Nanobody edits against a Papaver ubiquitin-like domain

The starting design was a 124-residue nanobody modelled against a ubiquitin-like domain-containing protein from Papaver. All structures and binding effects described here were computed, and none was measured. Numbering runs sequentially along each chain and follows no antibody scheme.

Target sequence: MSGNPGEATEHAGFISLKIKSNDGIEVFFWTKRNIKLLKLMIAYCDRKELDINTIVFLMDGTAIKAEQTPDELQLEDGDEIDAFEQQI

Starting nanobody: QVQLVESGGGLVQAGGSLRLSCAASERTISKYIMGWFRQAPGKEREFVAAIDPGGVRTDYADSVKGRFTISRDNNKNTISLQMNSLKPEDTAVYYCAATSDDVIDRSGGNADHWGQGTQVTVSS

Modelled complex:
């Protein structure tokens, strides 16, 4: 076994997530499984120069809440999040 | 504040190998995500490799996968990049980067600390 015995390997690691919009361009992030997804949403909107209040993030058609974590949503490496512009 | 210094760059013939090292000072890097990025003249800086704080998870750009290996030694406060089967296209300044944030933009936009860079030149 190459790993250290005291190292936590279940829900403590990092995963790769993709966020894409209808323009077909994917933005790749590597993130901790236990952080609030608000951090990911902010990073995406900053990269794309978007107002976060105008964007809805979806996983398989279901809206993601900013206070949720990858662990709570059971996200895995390579999972895709859709970002859609919302007009009010 | 973390200070990062790269070393191990140089001139090497295609097909050769180099090992880059990044030494950190002032603070331990044991809780940082560490990475290597590179920039060739006239091109945008690009991601090469990243390693999580525990050294368990690694990620690589497709262009270097299978040829480059990132590693870290938290006891020596260093990270390394073993570069094998080098190509002229690998010619660039290589930068060590550290991020304390829980989210990494793999395009290199959000690292907290950067080294000064070390030149790698691969001749044909």
């Amino acid at each position: 076994m190459s790993g250290n015995p005291g190292e936590a390997t279940e829900h403590a690691g990092f995963i790769s997530l993709k966020i894409k919009s209808n323009d077909g361009i994917e933005v790749f992030f590597w993130t901790k499984r236990n952080i609030k997804l608000l951090k990911l949403m902010i990073a995406y909107c900053d990269r794309k120069e978007l107002d976060i209040n105008t964007i809805v993030f979806l996983m398989d058609g279901t809206a993601i809440k900013a206070e949720q974590t990858p662990d709570e949503l059971q996200l895995e490496d390579g999972d895709e999040i859709d970002a859609f512009e919302q007009q009010i | 504040q973390v200070q990062l210094v790269e070393s191990g760059g140089g001139l090497v013939q295609a097909g050769g190998s180099l090992r880059l090292s990044c030494a950190a000072s002032e603070r331990t890097i044991s809780k940082y995500i560490m990475g290597w990025f590179r920039q060739a003249p006239g091109k945008e800086r690009e991601f090469v490799a990243a390693i999580d704080p525990g050294g368990v998870r690694t990620d690589y750009a497709d262009s270097v996968k299978g040829r480059f290996t990132i590693s870290r030694d938290n006891n020596k406060n260093t990270i390394s990049l073993q570069m094998n089967s080098l190509k002229p296209e690998d010619t660039a300044v290589y930068y060590c980067a550290a991020t304390s944030d829980d989210v990494i933009d793999r395009s290199g936009g959000n690292a907290d600390h950067w080294g000064q860079g070390t030149q790698v030149t691969v001749s044909s």

The nanobody's CDR3 lay along a target strand, with backbone hydrogen bonds from its Asp102, Ile104 and Arg106 to the target's Lys32, Trp30 and Phe28. Its Val103 sat between that strand and a helix, while its Asp101, Asp102 and Asp105 formed salt bridges with the target's Lys32, Lys39 and Arg47. CDR1 and CDR2 covered the target's aromatic Phe14 and Trp30.

Variant 1. Tyrosine in place of Asp59, in CDR2, left computed binding about the same. The aspartate had grazed the target's Ser16, and the ring only brushed its Gly13 and Phe14. Elsewhere, contacts with the target's Trp30 were both gained and lost. The starting design remained the current lead.

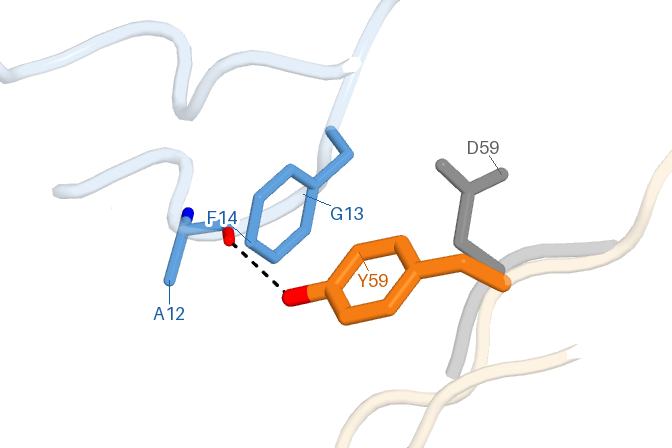
Tyrosine in place of Asp59 near the target's Gly13 and Phe14, with the old binder laid onto the new pose (old side chain gray, new one orange, target residues blue). Only one of the repeated predictions is pictured each time, with dashes for its possible hydrogen bonds; a bond that most other predictions lack is treated as absent in the text.

Variant 2. With arginine in place of Asp102, in CDR3, the modelled interaction got weaker. The aspartate had formed salt bridges with the target's Lys32 and Lys39, and a positive charge there would probably be repelled. The variant could not be placed reliably, so its contacts were unknown, and it was dropped.

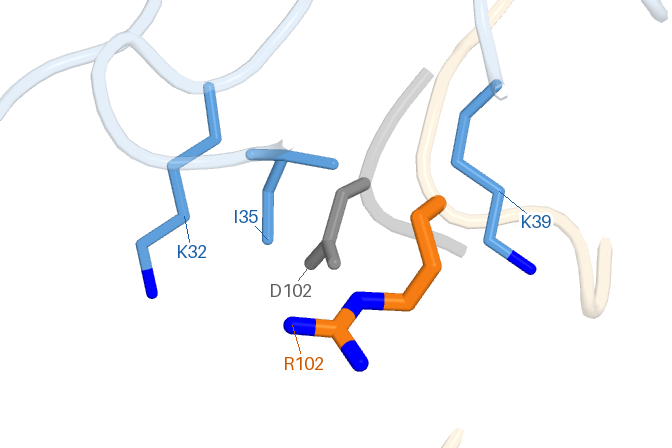
Arginine in place of Asp102, with the target's Lys32, Ile35 and Lys39.

Variant 3. Tyrosine in place of Gly54, lysine in place of Val103 and glutamine in place of Asp105 sent computed binding sharply down. No dependable pose emerged. Gly54 had made no lasting contact, but Val103 had nestled against the target's Phe29 and Leu40, an unpromising site for a charge, and Asp105 had paired with its Arg47. Any of the edits could have contributed, and none was kept.

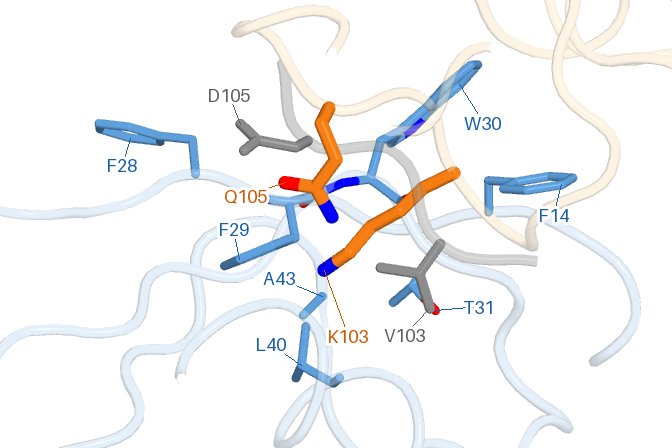
Lysine in place of Val103 and glutamine in place of Asp105, laid onto the earlier pose near the target's Phe29, Thr31 and Leu40.

Variant 4. Computed binding hardly moved with tyrosine in place of Arg57, in CDR2. The arginine's salt bridge to the target's Asp77 and hydrogen bond to its Phe14 backbone gave way to ring contacts with its Gly13, Phe14 and Trp30, and CDR3 lost some contact with the helix. Gains and losses may have cancelled. The current lead was unchanged.

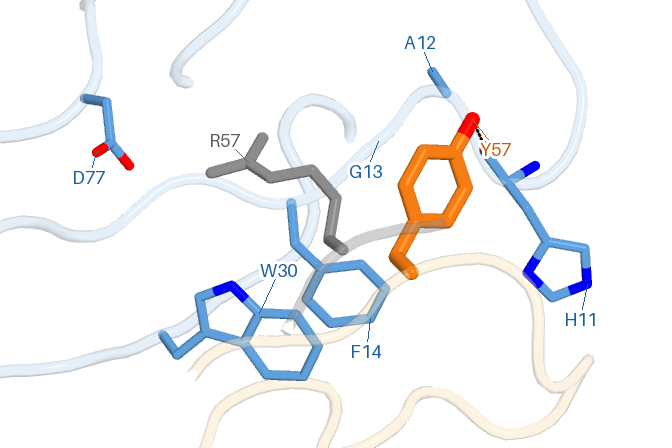
Tyrosine in place of Arg57, with the target's Gly13, Phe14, Trp30 and Asp77.

Variant 5. Leucine in place of Ile104, in CDR3, made the modelled interaction stronger. Both residues hydrogen-bonded through the backbone to the target's Trp30, but leucine also rested against it. Branching farther from the backbone may have suited the neighbouring indole ring. This variant became the current lead.

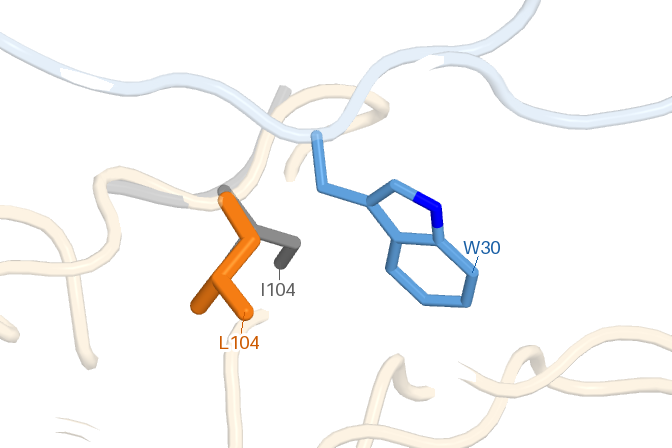
Leucine in place of Ile104, beside the target's Trp30.

Variant 6. With serine in place of Lys31, tyrosine in place of Asp59 and leucine in place of Val103, computed binding went up a great deal. Position 31, in CDR1, had no steady contact before or after. Tyr59 added the target's Ser16 to an existing contact with its Trp30. Leu103 kept the valine's partners and also reached the target's Leu40 and Ala43, plausibly filling the groove beside the helix better, although the nanobody's Leu104 no longer leaned on that tryptophan. Credit could not be divided, and all three edits entered the current lead.

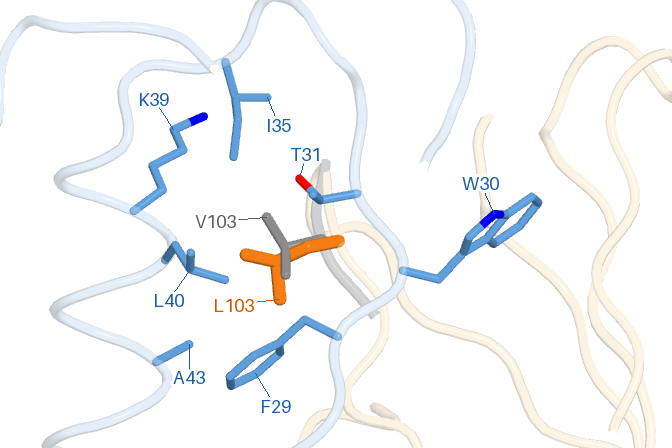
Leucine in place of Val103, among the target's Phe29, Thr31, Leu40 and Ala43.

Variant 7. The modelled interaction became much weaker with leucine in place of Asp102, isoleucine in place of Arg106 and alanine in place of Ser107. The pose shifted. Position 102 lost its salt bridges to the target's lysines, positions 102 and 106 lost their backbone bonds to the strand, and alanine could not hydrogen-bond to the target's Arg47. New nonpolar contacts apparently did not compensate, and the edits were discarded.

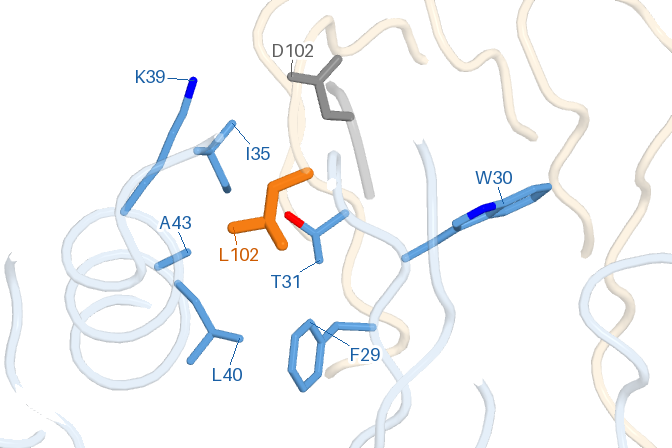
Leucine in place of Asp102, with the target's Phe29, Thr31, Ile35 and Lys39.

Variant 8. Glycine in place of Ile51, tyrosine in place of Asp52 and lysine in place of Arg57, all in CDR2, lowered computed binding steeply. The original residues had lain at or near the target's Phe14 and Trp30. Glycine may have loosened the loop, or tyrosine crowded it, but with no trustworthy pose the cause stayed open. The current lead stood.

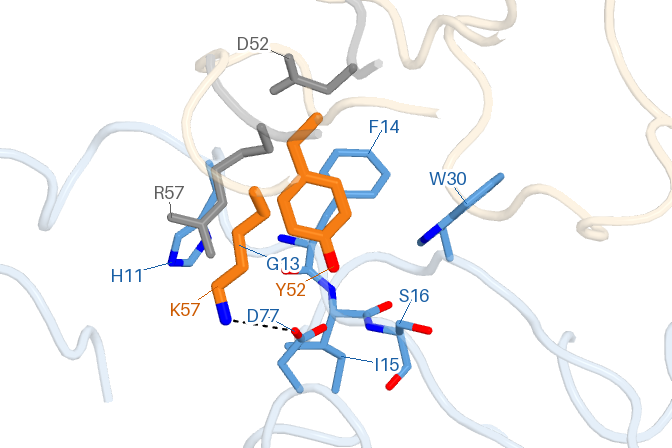
Tyrosine in place of Asp52 and lysine in place of Arg57, near the target's Phe14 and Trp30.

Variant 9. Glutamate in place of Thr58, glutamine in place of Asp102 and proline in place of Arg106 left the modelled interaction far weaker. Glu58 made no steady contact. Gln102 kept the backbone bond to the target's Lys32 but had no charge for salt bridges. Pro106, lacking an amide hydrogen, still touched the target's Phe28 but no longer bonded to its backbone. Either loss could have mattered, and nothing was carried forward.

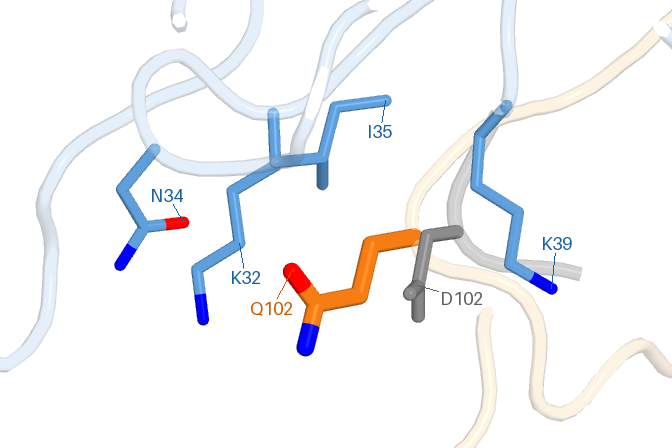
Glutamine in place of Asp102, with the target's Lys32, Ile35 and Lys39.

Variant 10. Computed binding went far down with aspartate in place of Tyr59, valine in place of Leu103 and isoleucine in place of Leu104. Asp59 hydrogen-bonded to the target's Ser16 and Ile104 touched its Trp30, but Val103 fell short of its Ala43. These reversions left Ser31 as the only change from the start, suggesting that serine alone did not account for the earlier gain. The current lead was retained.

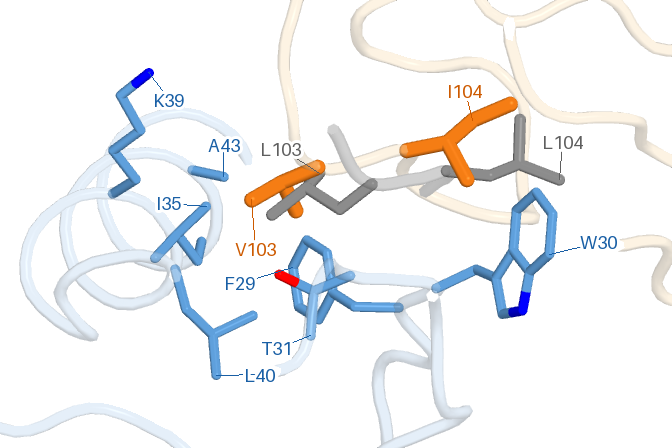
Valine in place of Leu103 and isoleucine in place of Leu104, with the target's Phe29, Trp30, Leu40 and Ala43.

Variant 11. Tryptophan in place of Asp52, leucine in place of Thr58 and glutamate in place of Asp102 greatly weakened the modelled interaction. Asp52 had sat against the target's Phe14, where a bulky ring might not fit, and Thr58 had only skimmed its Trp30. Glutamate preserved the charge that had faced the target's lysines. No credible pose was available to test these ideas, and the variant was set aside.

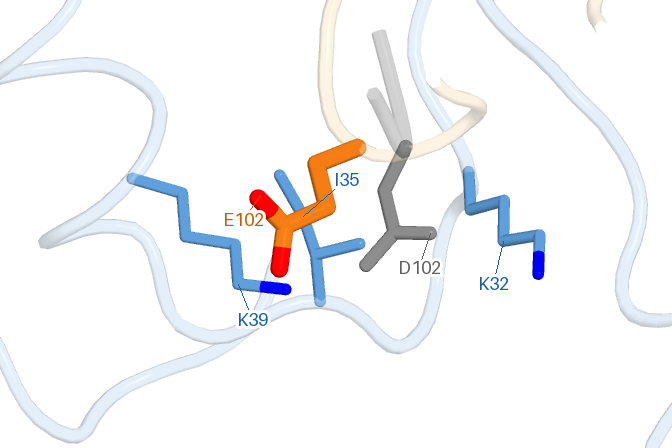
Glutamate in place of Asp102, laid onto the earlier pose beside the target's Lys32, Ile35 and Lys39.

Variant 12. With glutamine in place of Arg106, computed binding fell a long way. Glutamine preserved both the backbone bond and the close contact with the target's Phe28, and added a hydrogen bond to its Ser16. The contacts did not explain the fall. Arginine stayed in the current lead.

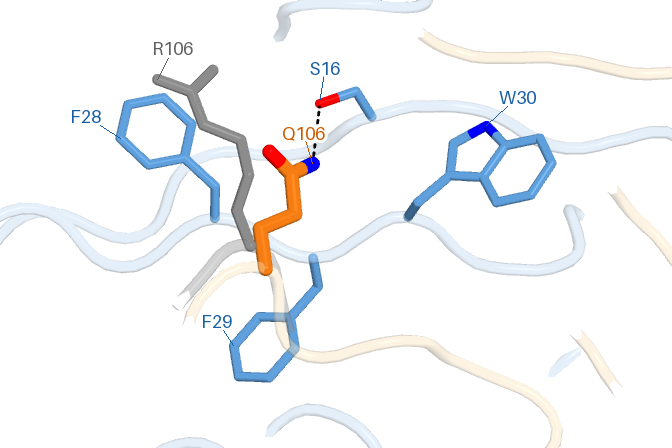
Glutamine in place of Arg106, with the target's Ser16 and Phe28.

Variant 13. Leucine in place of Ile33, in CDR1, made the modelled interaction much weaker. Both side chains met the target's Phe14 and Trp30, but the nanobody's Asp52 and Arg57 lost contact with that phenylalanine, while new contacts appeared elsewhere. The altered branching may have disturbed how CDR2 sat. The edit was not kept.

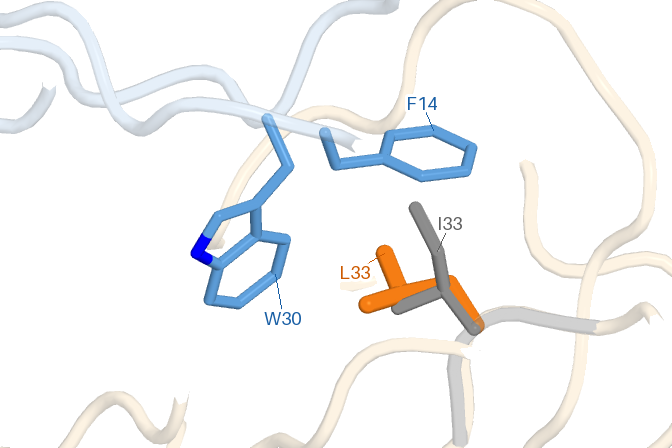
Leucine in place of Ile33 at the target's Phe14 and Trp30, with the old binder laid onto the new pose.

Variant 14. Glutamate in place of Ile33, asparagine in place of Thr58 and leucine in place of Ser107 brought a large drop in computed binding. The pose was too uncertain to read. The edits put a charge where isoleucine had covered the target's Phe14 and Trp30, and removed the hydroxyl near its Arg47, both plausible costs. The current lead did not change.

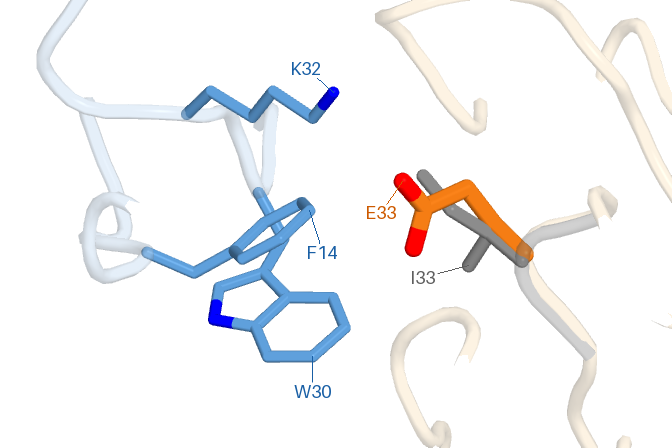
Glutamate in place of Ile33, laid onto the earlier pose near the target's Phe14, Trp30 and Lys32.

Variant 15. With serine in place of Arg57, computed binding went up. In the current lead, the arginine had touched the target's Gly13, Phe14 and Trp30 without its original salt bridge. Serine kept both aromatic contacts, and the nanobody's Asp102 settled against the target's Lys39. Shedding an unpaired charge may have helped, though the contacts gave no clear reason. This variant took over as the current lead.

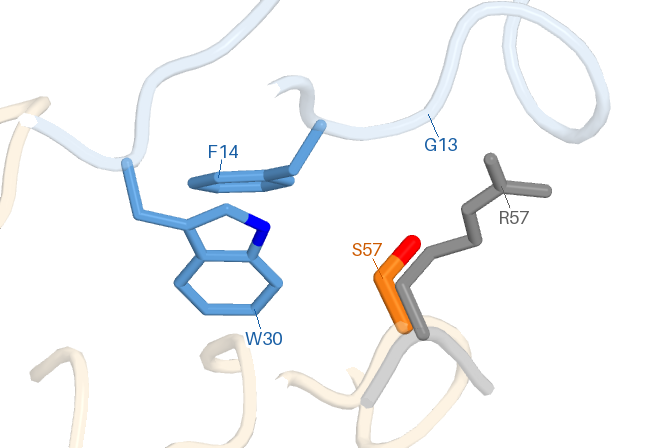
Serine in place of Arg57, with the target's Gly13, Phe14 and Trp30.

Variant 16. The modelled interaction got far weaker with leucine in place of Ser107. Serine had hydrogen-bonded to the target's Arg47, whereas leucine merely lay against it. This single edit suggested that the arginine was better served by a small polar partner. Serine was retained.

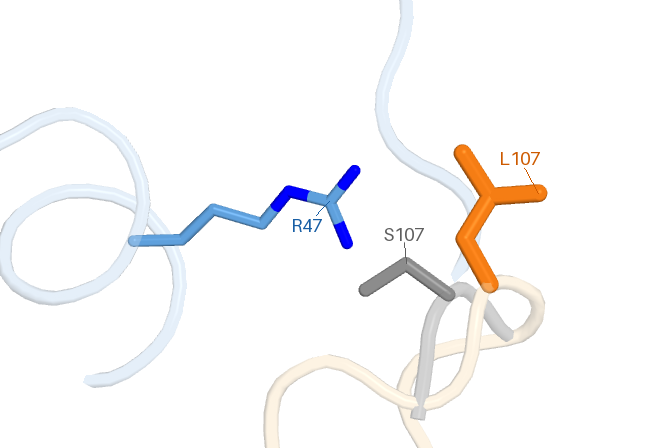
Leucine in place of Ser107, beside the target's Arg47.

Variant 17. Valine in place of Ile33, histidine in place of Tyr59 and glutamate in place of Asp102 took computed binding down. Val33 still met the target's Phe14 and Trp30, and Glu102 formed salt bridges with its Lys32 and Lys39. His59 lost the tyrosine's hydrogen bond and contact with the target's Ser16, a possible cause that was not isolated. None of the edits was adopted.

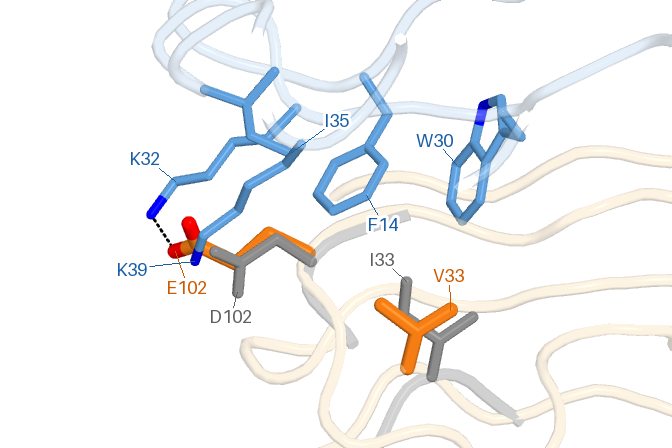
Glutamate in place of Asp102 and valine in place of Ile33, with the target's Phe14, Trp30, Lys32 and Lys39.

Variant 18. Tyrosine in place of Ser57 left the modelled interaction essentially unchanged. The ring kept contact with the target's Phe14 and Trp30 and extended to its Gly13. The position seemed to tolerate bulk without rewarding it, and serine stayed.

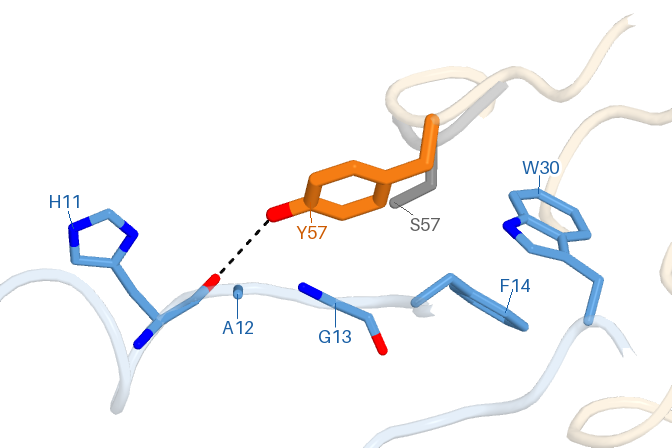
Tyrosine in place of Ser57, with the target's Gly13, Phe14 and Trp30.

The best design overall was variant 15, carrying Ser31, Ser57, Tyr59, Leu103 and Leu104. Its computed binding was far above that of the start, and its interface was predicted with confidence.

Final nanobody: QVQLVESGGGLVQAGGSLRLSCAASERTISSYIMGWFRQAPGKEREFVAAIDPGGVSTYYADSVKGRFTISRDNNKNTISLQMNSLKPEDTAVYYCAATSDDLLDRSGGNADHWGQGTQVTVSS

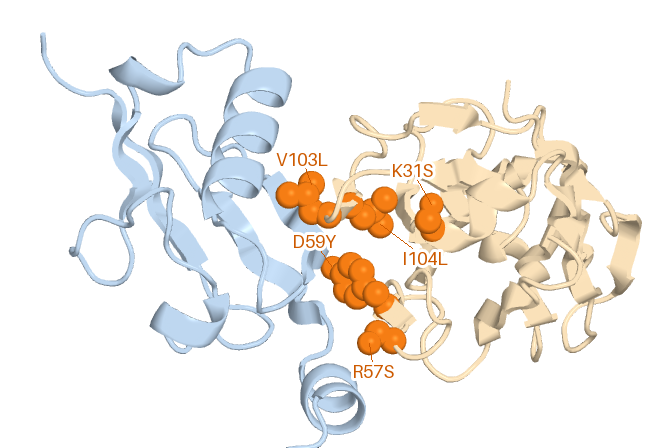
The whole final complex, with the target pale blue, the binder pale orange and side chains that differ from the start as orange spheres.

The predictions favored a CDR3 whose backbone paired with the target strand at Phe28 and Trp30. On the nanobody, they favored leucine at 104 and leucine at 103, the latter reaching the target's Leu40 and Ala43, though it was tested only alongside other edits. The target's Lys39 and Arg47 were best met by the nanobody's Asp102, Asp105 and Ser107. Arginine was preferred at nanobody position 106, for reasons that stayed unclear.

Over the target's Phe14 and Trp30, the predictions favored isoleucine at nanobody position 33 and serine or tyrosine at 57. Tyr59 reached the target's Ser16 in the best design, but had made no difference alone. The clearest things to avoid in the nanobody were a positive charge at 102, glutamine at 106, and leucine at 33 or 107. Bulky rings at 52, a charge at 33 or 103, and proline at 106 also accompanied weaker predicted binding, but only in combination with other edits.